Side-chain substitutions in a minibinder against a Rahnella DUF5680 protein

The starting design is a 90-residue minibinder that lays its third helix against a DUF5680 domain-containing protein from Rahnella, with further contacts from its first helix and an early loop. Every effect on binding described here, like every structure, is computed rather than measured.

Target sequence: MKDFLIEANRFLYTAPDTLIIRKSPQNDVNLIEYSRDNYSYRNYFTEGKIVFGQIIISLNNNPIWCMQFNGGATIPSLDERTMRNLRFIARKNRGQADHRYPIRGPRESIYADLHYFNDVFGCLDKFQGHEFIQSQGETCFKMKFCGGSLC

Starting binder sequence: GRRIVELDSSDPDTIRAARDEAVRIMRRAGFSDEQIDEVADAMERAAERGSSTAEFDEDLFGDRVDQVVEFIHWAMFDANVAAAKRRRAQ

Structure prediction before any mutation:
């Protein structure tokens, strides 16, 4: 499962949103998905002023792992260029996931004046954490998450 | 009409690296060679002029023009990160 999670993140979050996101057939919720062999990764989420969603990994169509996440921009007056860059750095960090940092990628990334942090507590079986982005020392984006094994 | 895209850099080497990445992404997304050439040429013109904007014919893309703009922004983001990393290593 760990190898599949890393593989899914590296495939999905190294491509732009409009290439990987589609609408769920059942409702107007966004869906990012990836499958290999008998594993599937499905990220269902809503976007707006608040982001809310969940990731489920299944093996042979049985859910085995999950993560819930919620958050978004913490400053209401951010311009569109800055909002775009916040999304890009957060997604790029997920695309850097590896065996050391399988949950949302490395602890830290820097892009120009933006500084990304990813704090994870626990392990893949049961974890919680948050990611946040600072511009000149001020937090402008924050996402909380938790999850673990379902079996 | 014409679409103007802000690149967040005017450095020719950065823009050209982003052009190459944008071309790769557009091929993955199934754009035609004509559509890809339009974007690649627009970014090359920006690099040649030292401009922080690229301009291309949006009519060629129909309802996919915003997707192309996203691909350019994504590729420029990657290129700007790589350029900043090289500056720190020096």
């Amino acid at each position: 499962m760990k190898d599949f999670l890393i593989e899914a993140n590296r495939f999905l979050y190294t491509a732009p949103d409009t290439l990987i996101i589609r609408k769920s057939p059942q409702n107007d919720v966004n869906l990012i998905e990836y499958s290999r062999d008998n594993y599937s990764y499905r990220n269902y989420f809503t976007e707006g002023k608040i982001v809310f969603g969940q990731i489920i990994i299944s093996l042979n169509n049985n859910p085995i792992w999950c993560m819930q996440f919620n958050g978004g921009a913490t400053i209401p007056s951010l311009d569109e260029r800055t909002m775009r860059n916040l999304r890009f750095i957060a997604r790029k960090n997920r695309g850097q996931a590896d065996h050391r940092y399988p949950i949302r990628g490395p602890r830290e990334s820097i892009y120009a004046d933006l500084h990304y942090f990813n704090d994870v507590f626990g392990c893949l079986d049961k974890f919680q954490g948050h990611e946040f982005i600072q511009s000149q020392g001020e937090t402008c984006f924050k996402m909380k998450f938790c999850g673990g094994s379902l079996c | 009409g014409r679409r103007i895209v802000e690149l967040d850099s005017s450095d020719p080497d950065t823009i050209r690296a982003a052009r190459d990445e944008a071309v790769r992404i557009m091929r993955r997304a199934g754009f035609s060679d004509e559509q890809i050439d339009e974007v690649a040429d627009a970014m090359e013109r920006a690099a040649e002029r030292g401009s922080s904007t690229a301009e291309f014919d949006e009519d060629l893309f129909g309802d996919r023009v915003d997707q192309v703009v996203e691909f350019i922004h994504w590729a420029m983001f990657d290129a700007n990160v790589a350029a900043a990393k090289r500056r720190r290593a020096q």

The binder spans two parts of the target. Its Ile25, Arg28, Gln67, Glu70 and Phe71 meet the stretch around target Pro16, Thr18 and Leu19. Its His73, Phe77 and Asp78 face the target helix bearing Arg84, Phe88 and Lys92, while Trp74 bridges the two regions. Farther out, binder Asp8 pairs with target Arg81 and Arg84, and binder Val81 rests against target Tyr111. Each candidate is made from the current lead, initially this design, and compared with it.

1. The first candidate combines Asp8→Phe and Phe77→Leu. In the loop, Asp8 forms salt bridges with target Arg81 and Arg84; in helix 3, Phe77 sits among target Phe88, Ile89, Lys92 and Tyr111. The result is expected to be a much weaker binder, and the starting design remains the lead. Phe8 only grazes Arg84, Leu77 reaches just Phe88 and Tyr111, and binder Gln67 and Glu70 lose contacts with target Thr18 and Asp17, respectively. Lost charge pairing and a less well filled hydrophobic patch are both plausible causes, though their shares cannot be separated.

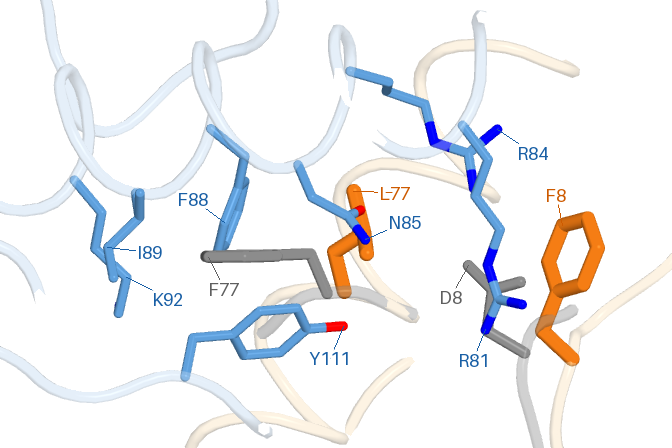
Asp8→Phe and Phe77→Leu, with old side chains in gray, new ones in orange, and target residues including Arg81, Arg84, Phe88 and Tyr111 in blue. Dashes in these pictures mark polar contacts in a single prediction; the discussion ignores those that don't recur across predictions.

2. Arg28→Glu reverses the charge of a helix 1 residue that lies against target Phe11 and Leu19. Predicted affinity is essentially unchanged, and the substitution is not kept. Glu28 has no lasting contact with the target, and binder Gln67 loses its hydrogen bond to the backbone of target Thr18. The arginine's contacts apparently contribute little: a residue can touch the target without doing much to hold it.

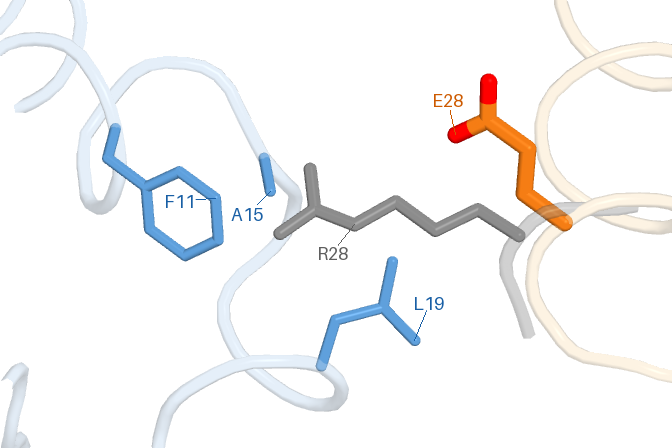
Arg28→Glu beside target Phe11, Ala15 and Leu19.

3. Asp20→Ala removes a charge from helix 1 at a position that does not engage the target. The candidate is expected to bind about as well as the current lead, which stays in place. Ala20 likewise finds no partner, although binder Glu70 loses a hydrogen bond to the backbone of target Asp17. Alanine generally favors helices, but that brings no evident benefit here.

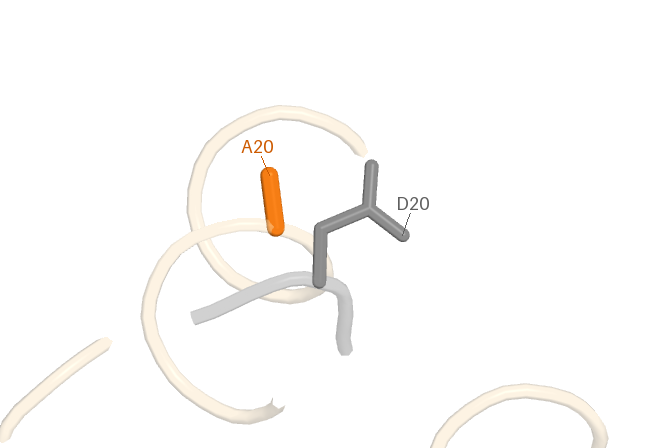
Asp20→Ala, with no target residue near enough to be shown.

4. Ile25→Tyr places an aromatic ring in helix 1, where the isoleucine touches target Pro16. This substitution is expected to enhance affinity, and the candidate becomes the current lead. Tyr25 keeps the proline contact, extends to target Leu19 and hydrogen-bonds to the backbone of target Thr14. Tyrosine probably suits the site because its ring covers nonpolar surface while its hydroxyl reaches an exposed peptide group. These gains appear to outweigh the loss of the bond between binder Gln67 and the backbone of target Thr18.

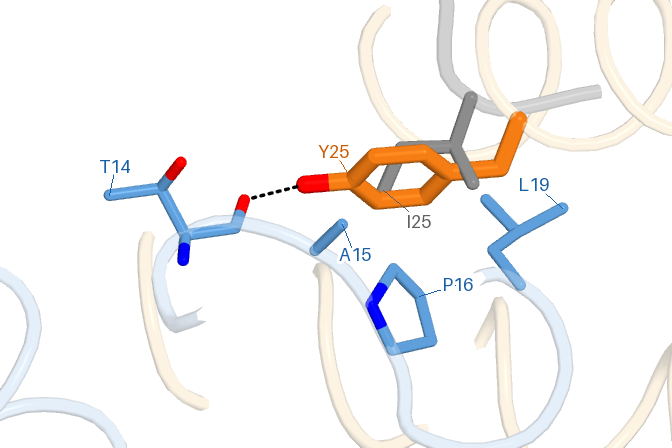
Ile25→Tyr with target Thr14, Ala15, Pro16 and Leu19.

5. Val81→Ile adds one carbon to the helix 3 side chain that rests on target Tyr111. No appreciable change in affinity is expected, so valine stays. Ile81 touches target Lys92 as well as Tyr111, but the extra surface may be too small or too exposed to matter.

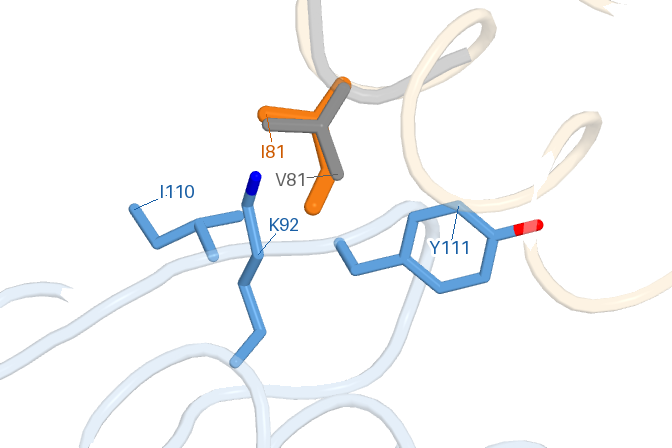
Val81→Ile near target Lys92, Ile110 and Tyr111.

6. Val81→Leu alters the same neighbor of target Tyr111, moving the branch point away from the backbone. The candidate is expected to be neither a stronger nor a weaker binder and is set aside. Leu81 also contacts target Lys92 and Tyr111, which suggests that this site does not demand a particular aliphatic shape.

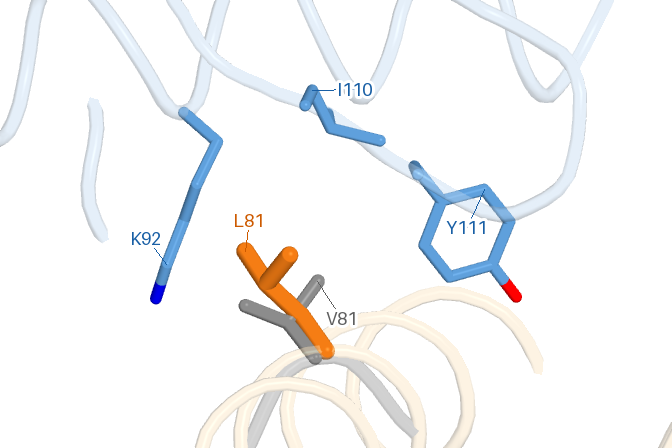
Val81→Leu beside target Lys92, Ile110 and Tyr111.

7. Val81→Asp replaces the nonpolar group against target Tyr111 with a carboxylate. Expected affinity again stays level, and the current lead keeps valine. Asp81 lies against target Tyr111 and Lys92 and forms a salt bridge with the lysine. A charged group must shed some water to form such a pair, and that cost may cancel the attraction.

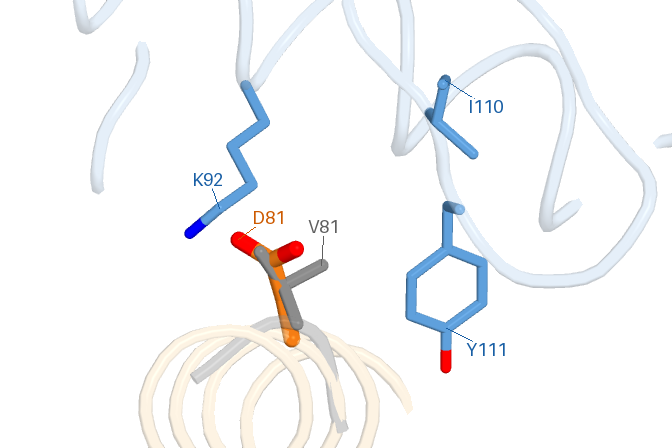
Val81→Asp with target Lys92, Ile110 and Tyr111.

8. Arg28→Trp in helix 1 comes together with Phe71→Asn in helix 3. In the current lead, Arg28 touches target Leu19, and Phe71 covers target Pro16 and Leu19. The pair is expected to reduce affinity sharply, and neither is carried forward. Trp28 meets target Thr18, while Asn71 retains only Pro16. The surrounding interface shifts too: binder Tyr25 trades target Leu19 for Ala15, hydrogen bonds to target Asp17 and Thr18 are lost, and binder Glu70 picks up target Arg87 and Phe88. Uncovering Leu19 is a likely cause, but the bulky tryptophan, the small polar asparagine or both could be responsible.

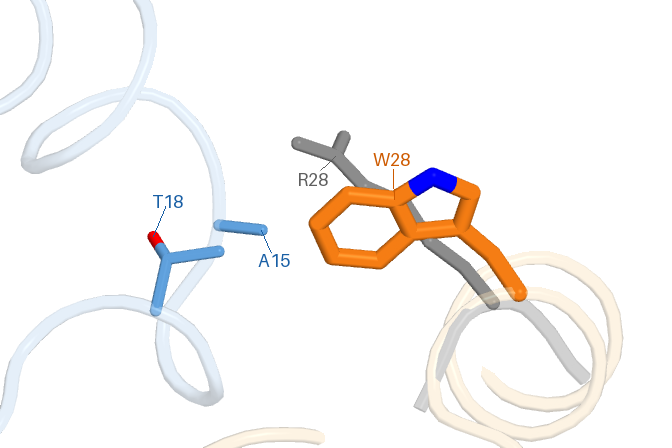
Arg28→Trp near target Ala15 and Thr18, with the previous binder superimposed on the new pose.

9. Asp78→Gly removes the helix 3 side chain that forms a salt bridge with target Lys92. This candidate is expected to match the current lead in affinity and does not replace it. Gly78 makes only glancing contact with the lysine, while binder Arg28 regains target Phe11. As at position 81, pairing a charge with Lys92 seems to bring little net benefit.

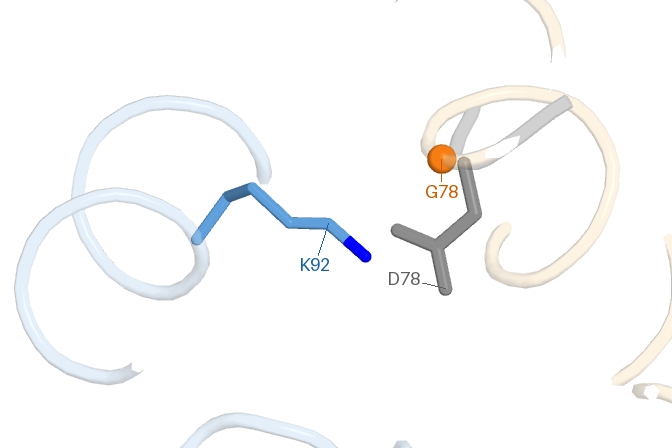
Asp78→Gly opposite target Lys92.

10. Asp8→Asn is paired with Tyr25→Arg. The loop aspartate forms salt bridges with target Arg81 and Arg84, and the helix 1 tyrosine contacts target Pro16, Leu19 and the Thr14 backbone. A far weaker binder is expected, so the current lead stands. The candidate cannot be placed reliably on the target, leaving no new contacts to interpret. On chemical grounds, neutralizing the partner of two arginines could hurt, as could putting a charge against a nonpolar patch.

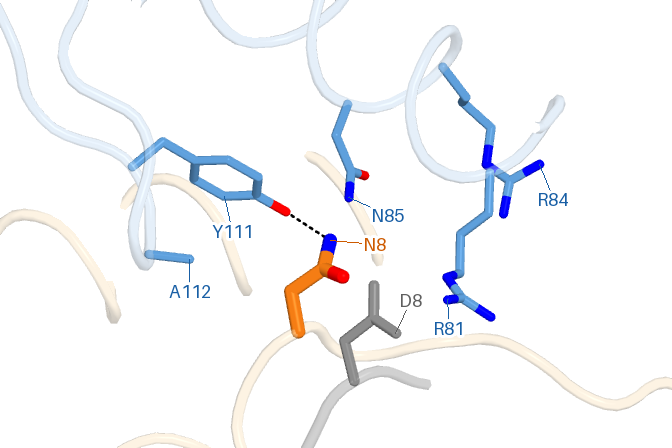
Asp8→Asn with target residues including Arg81, Arg84 and Asn85.

11. Thr14→Val in helix 1 accompanies Asp78→Asn in helix 3. The binder's Thr14 has no regular partner on the target, whereas Asp78 pairs with target Lys92. The candidate is expected to be a stronger binder, and both substitutions join Tyr25 in the current lead. Val14 stays out of the interface, Asn78 hydrogen-bonds to Lys92, and binder Trp74 gains a hydrogen bond to the backbone of the target's own Thr14. A neutral amide may engage the lysine at a lower cost in lost hydration, or valine may subtly change the binder's fold. Neither is tested alone, so the credit belongs to the pair.

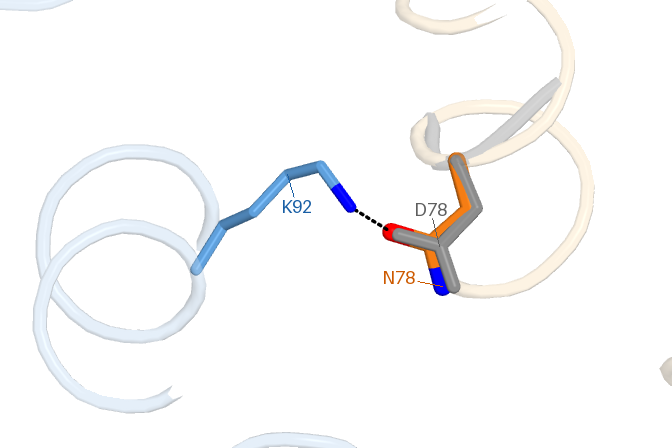
Asp78→Asn beside target Lys92.

12. Ile15→Val shortens a helix 1 side chain that makes no persistent contact with the target. Affinity is expected to remain much the same, and isoleucine is retained. Val15 also stays clear of the target, and the binder seems to tolerate the missing carbon.

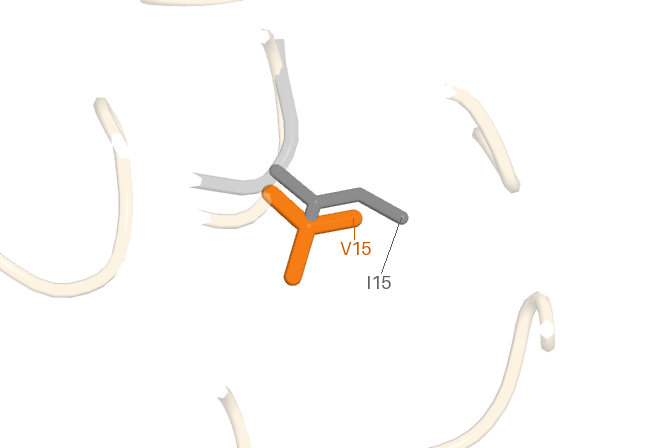
Ile15→Val, with no target residue within drawing distance.

13. This candidate carries Glu6→Gly and Phe71→Tyr. Glu6, in the first strand, only brushes target Arg81, while Phe71 lies over target Pro16 and Leu19. Together the substitutions are expected to reduce affinity, and both are dropped. Gly6 loses touch with the target, and Tyr71 keeps the same neighbors as phenylalanine, so the contacts do not readily explain the result. Glycine may loosen the strand, or the added hydroxyl may sit poorly in nonpolar surroundings.

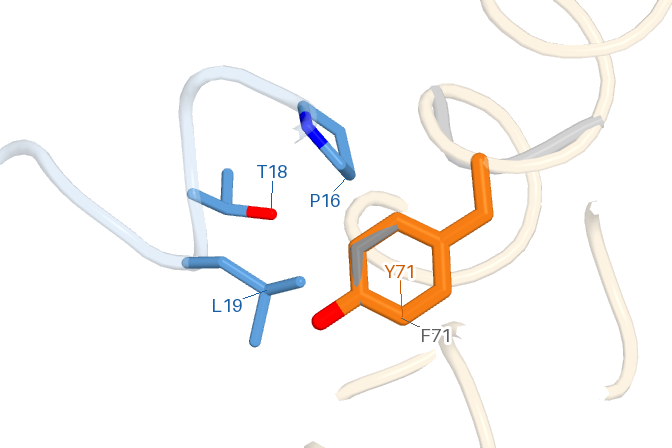
Phe71→Tyr with target Pro16, Thr18 and Leu19.

14. Arg24→Glu reverses a charge in helix 1 where the arginine has no sustained target contact. Little effect on affinity is predicted, and the current lead is unchanged. Glu24 makes no lasting contact either. Side chains adjacent in a helix point in different directions, which probably explains how a neighbor of Tyr25 can be so tolerant.

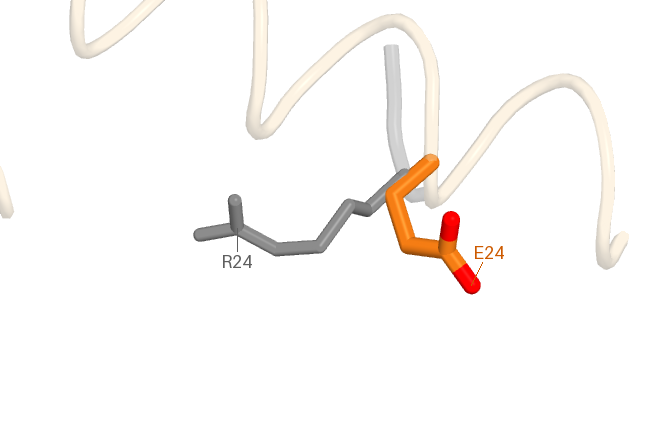
Arg24→Glu, with no target residue close enough to appear.

15. Asn78→Trp puts a large ring in place of the helix 3 amide that hydrogen-bonds to target Lys92. The candidate is expected to be a weaker binder, and asparagine stays. Trp78 lies against target Thr14 and Lys92 and bonds to the Thr14 backbone. However, binder Tyr25 and Trp74 both lose their hydrogen bonds to that backbone, and Trp74 no longer rests against the threonine. The new ring appears to displace interactions worth more than those it adds.

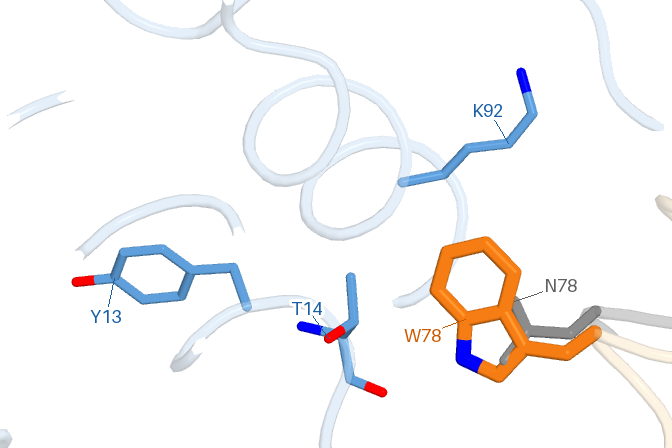
Asn78→Trp among target Tyr13, Thr14 and Lys92.

The best design overall carries Thr14→Val, Ile25→Tyr and Asp78→Asn. It is expected to be a much stronger binder than the starting design, and its interface is modelled with confidence.

Final binder sequence: GRRIVELDSSDPDVIRAARDEAVRYMRRAGFSDEQIDEVADAMERAAERGSSTAEFDEDLFGDRVDQVVEFIHWAMFNANVAAAKRRRAQ

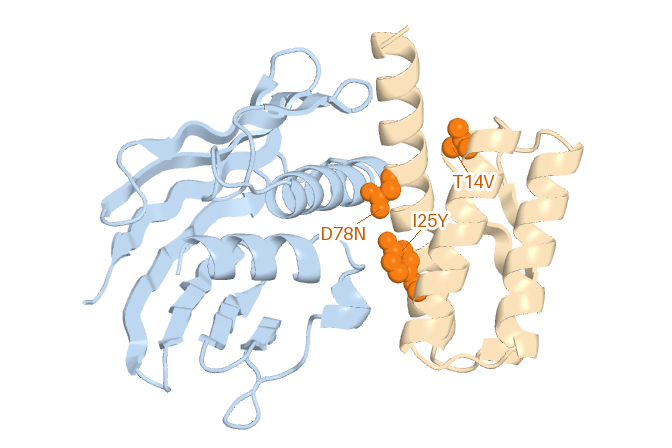
The whole final complex, with the target in pale blue, the binder in pale orange, and the substituted Val14, Tyr25 and Asn78 side chains as orange spheres.

Against this target, the predictions favor an interface built on aromatic side chains. Binder Tyr25 and Phe71 cover target Pro16 and Leu19, Phe77 fills the patch around target Phe88 and Tyr111, and Trp74 links the two regions. Tyrosine at position 25, which combines nonpolar contact with a hydrogen bond to the target Thr14 backbone, has the clearest support. Around these rings, the favored design keeps an acidic residue at position 8, facing target Arg81 and Arg84, and a small amide at position 78, facing target Lys92, the latter accompanied by valine at position 14. Binder Gln67, Glu70, His73 and Asn80 supply further hydrogen bonds, although their value, like that of Trp74, is inferred from contacts alone.

The predictions are largely indifferent to the substitutions tried at binder positions 15, 20, 24 and 81, and to glutamate at 28. They disfavor tryptophan at 78, which seems to compete with its neighbors for target Thr14. Every candidate that replaces binder Asp8, Phe71 or Phe77 is also expected to lose affinity. Each of those carries a second substitution, so individual blame is uncertain, but the predictions favor keeping that negative charge and both phenyl rings.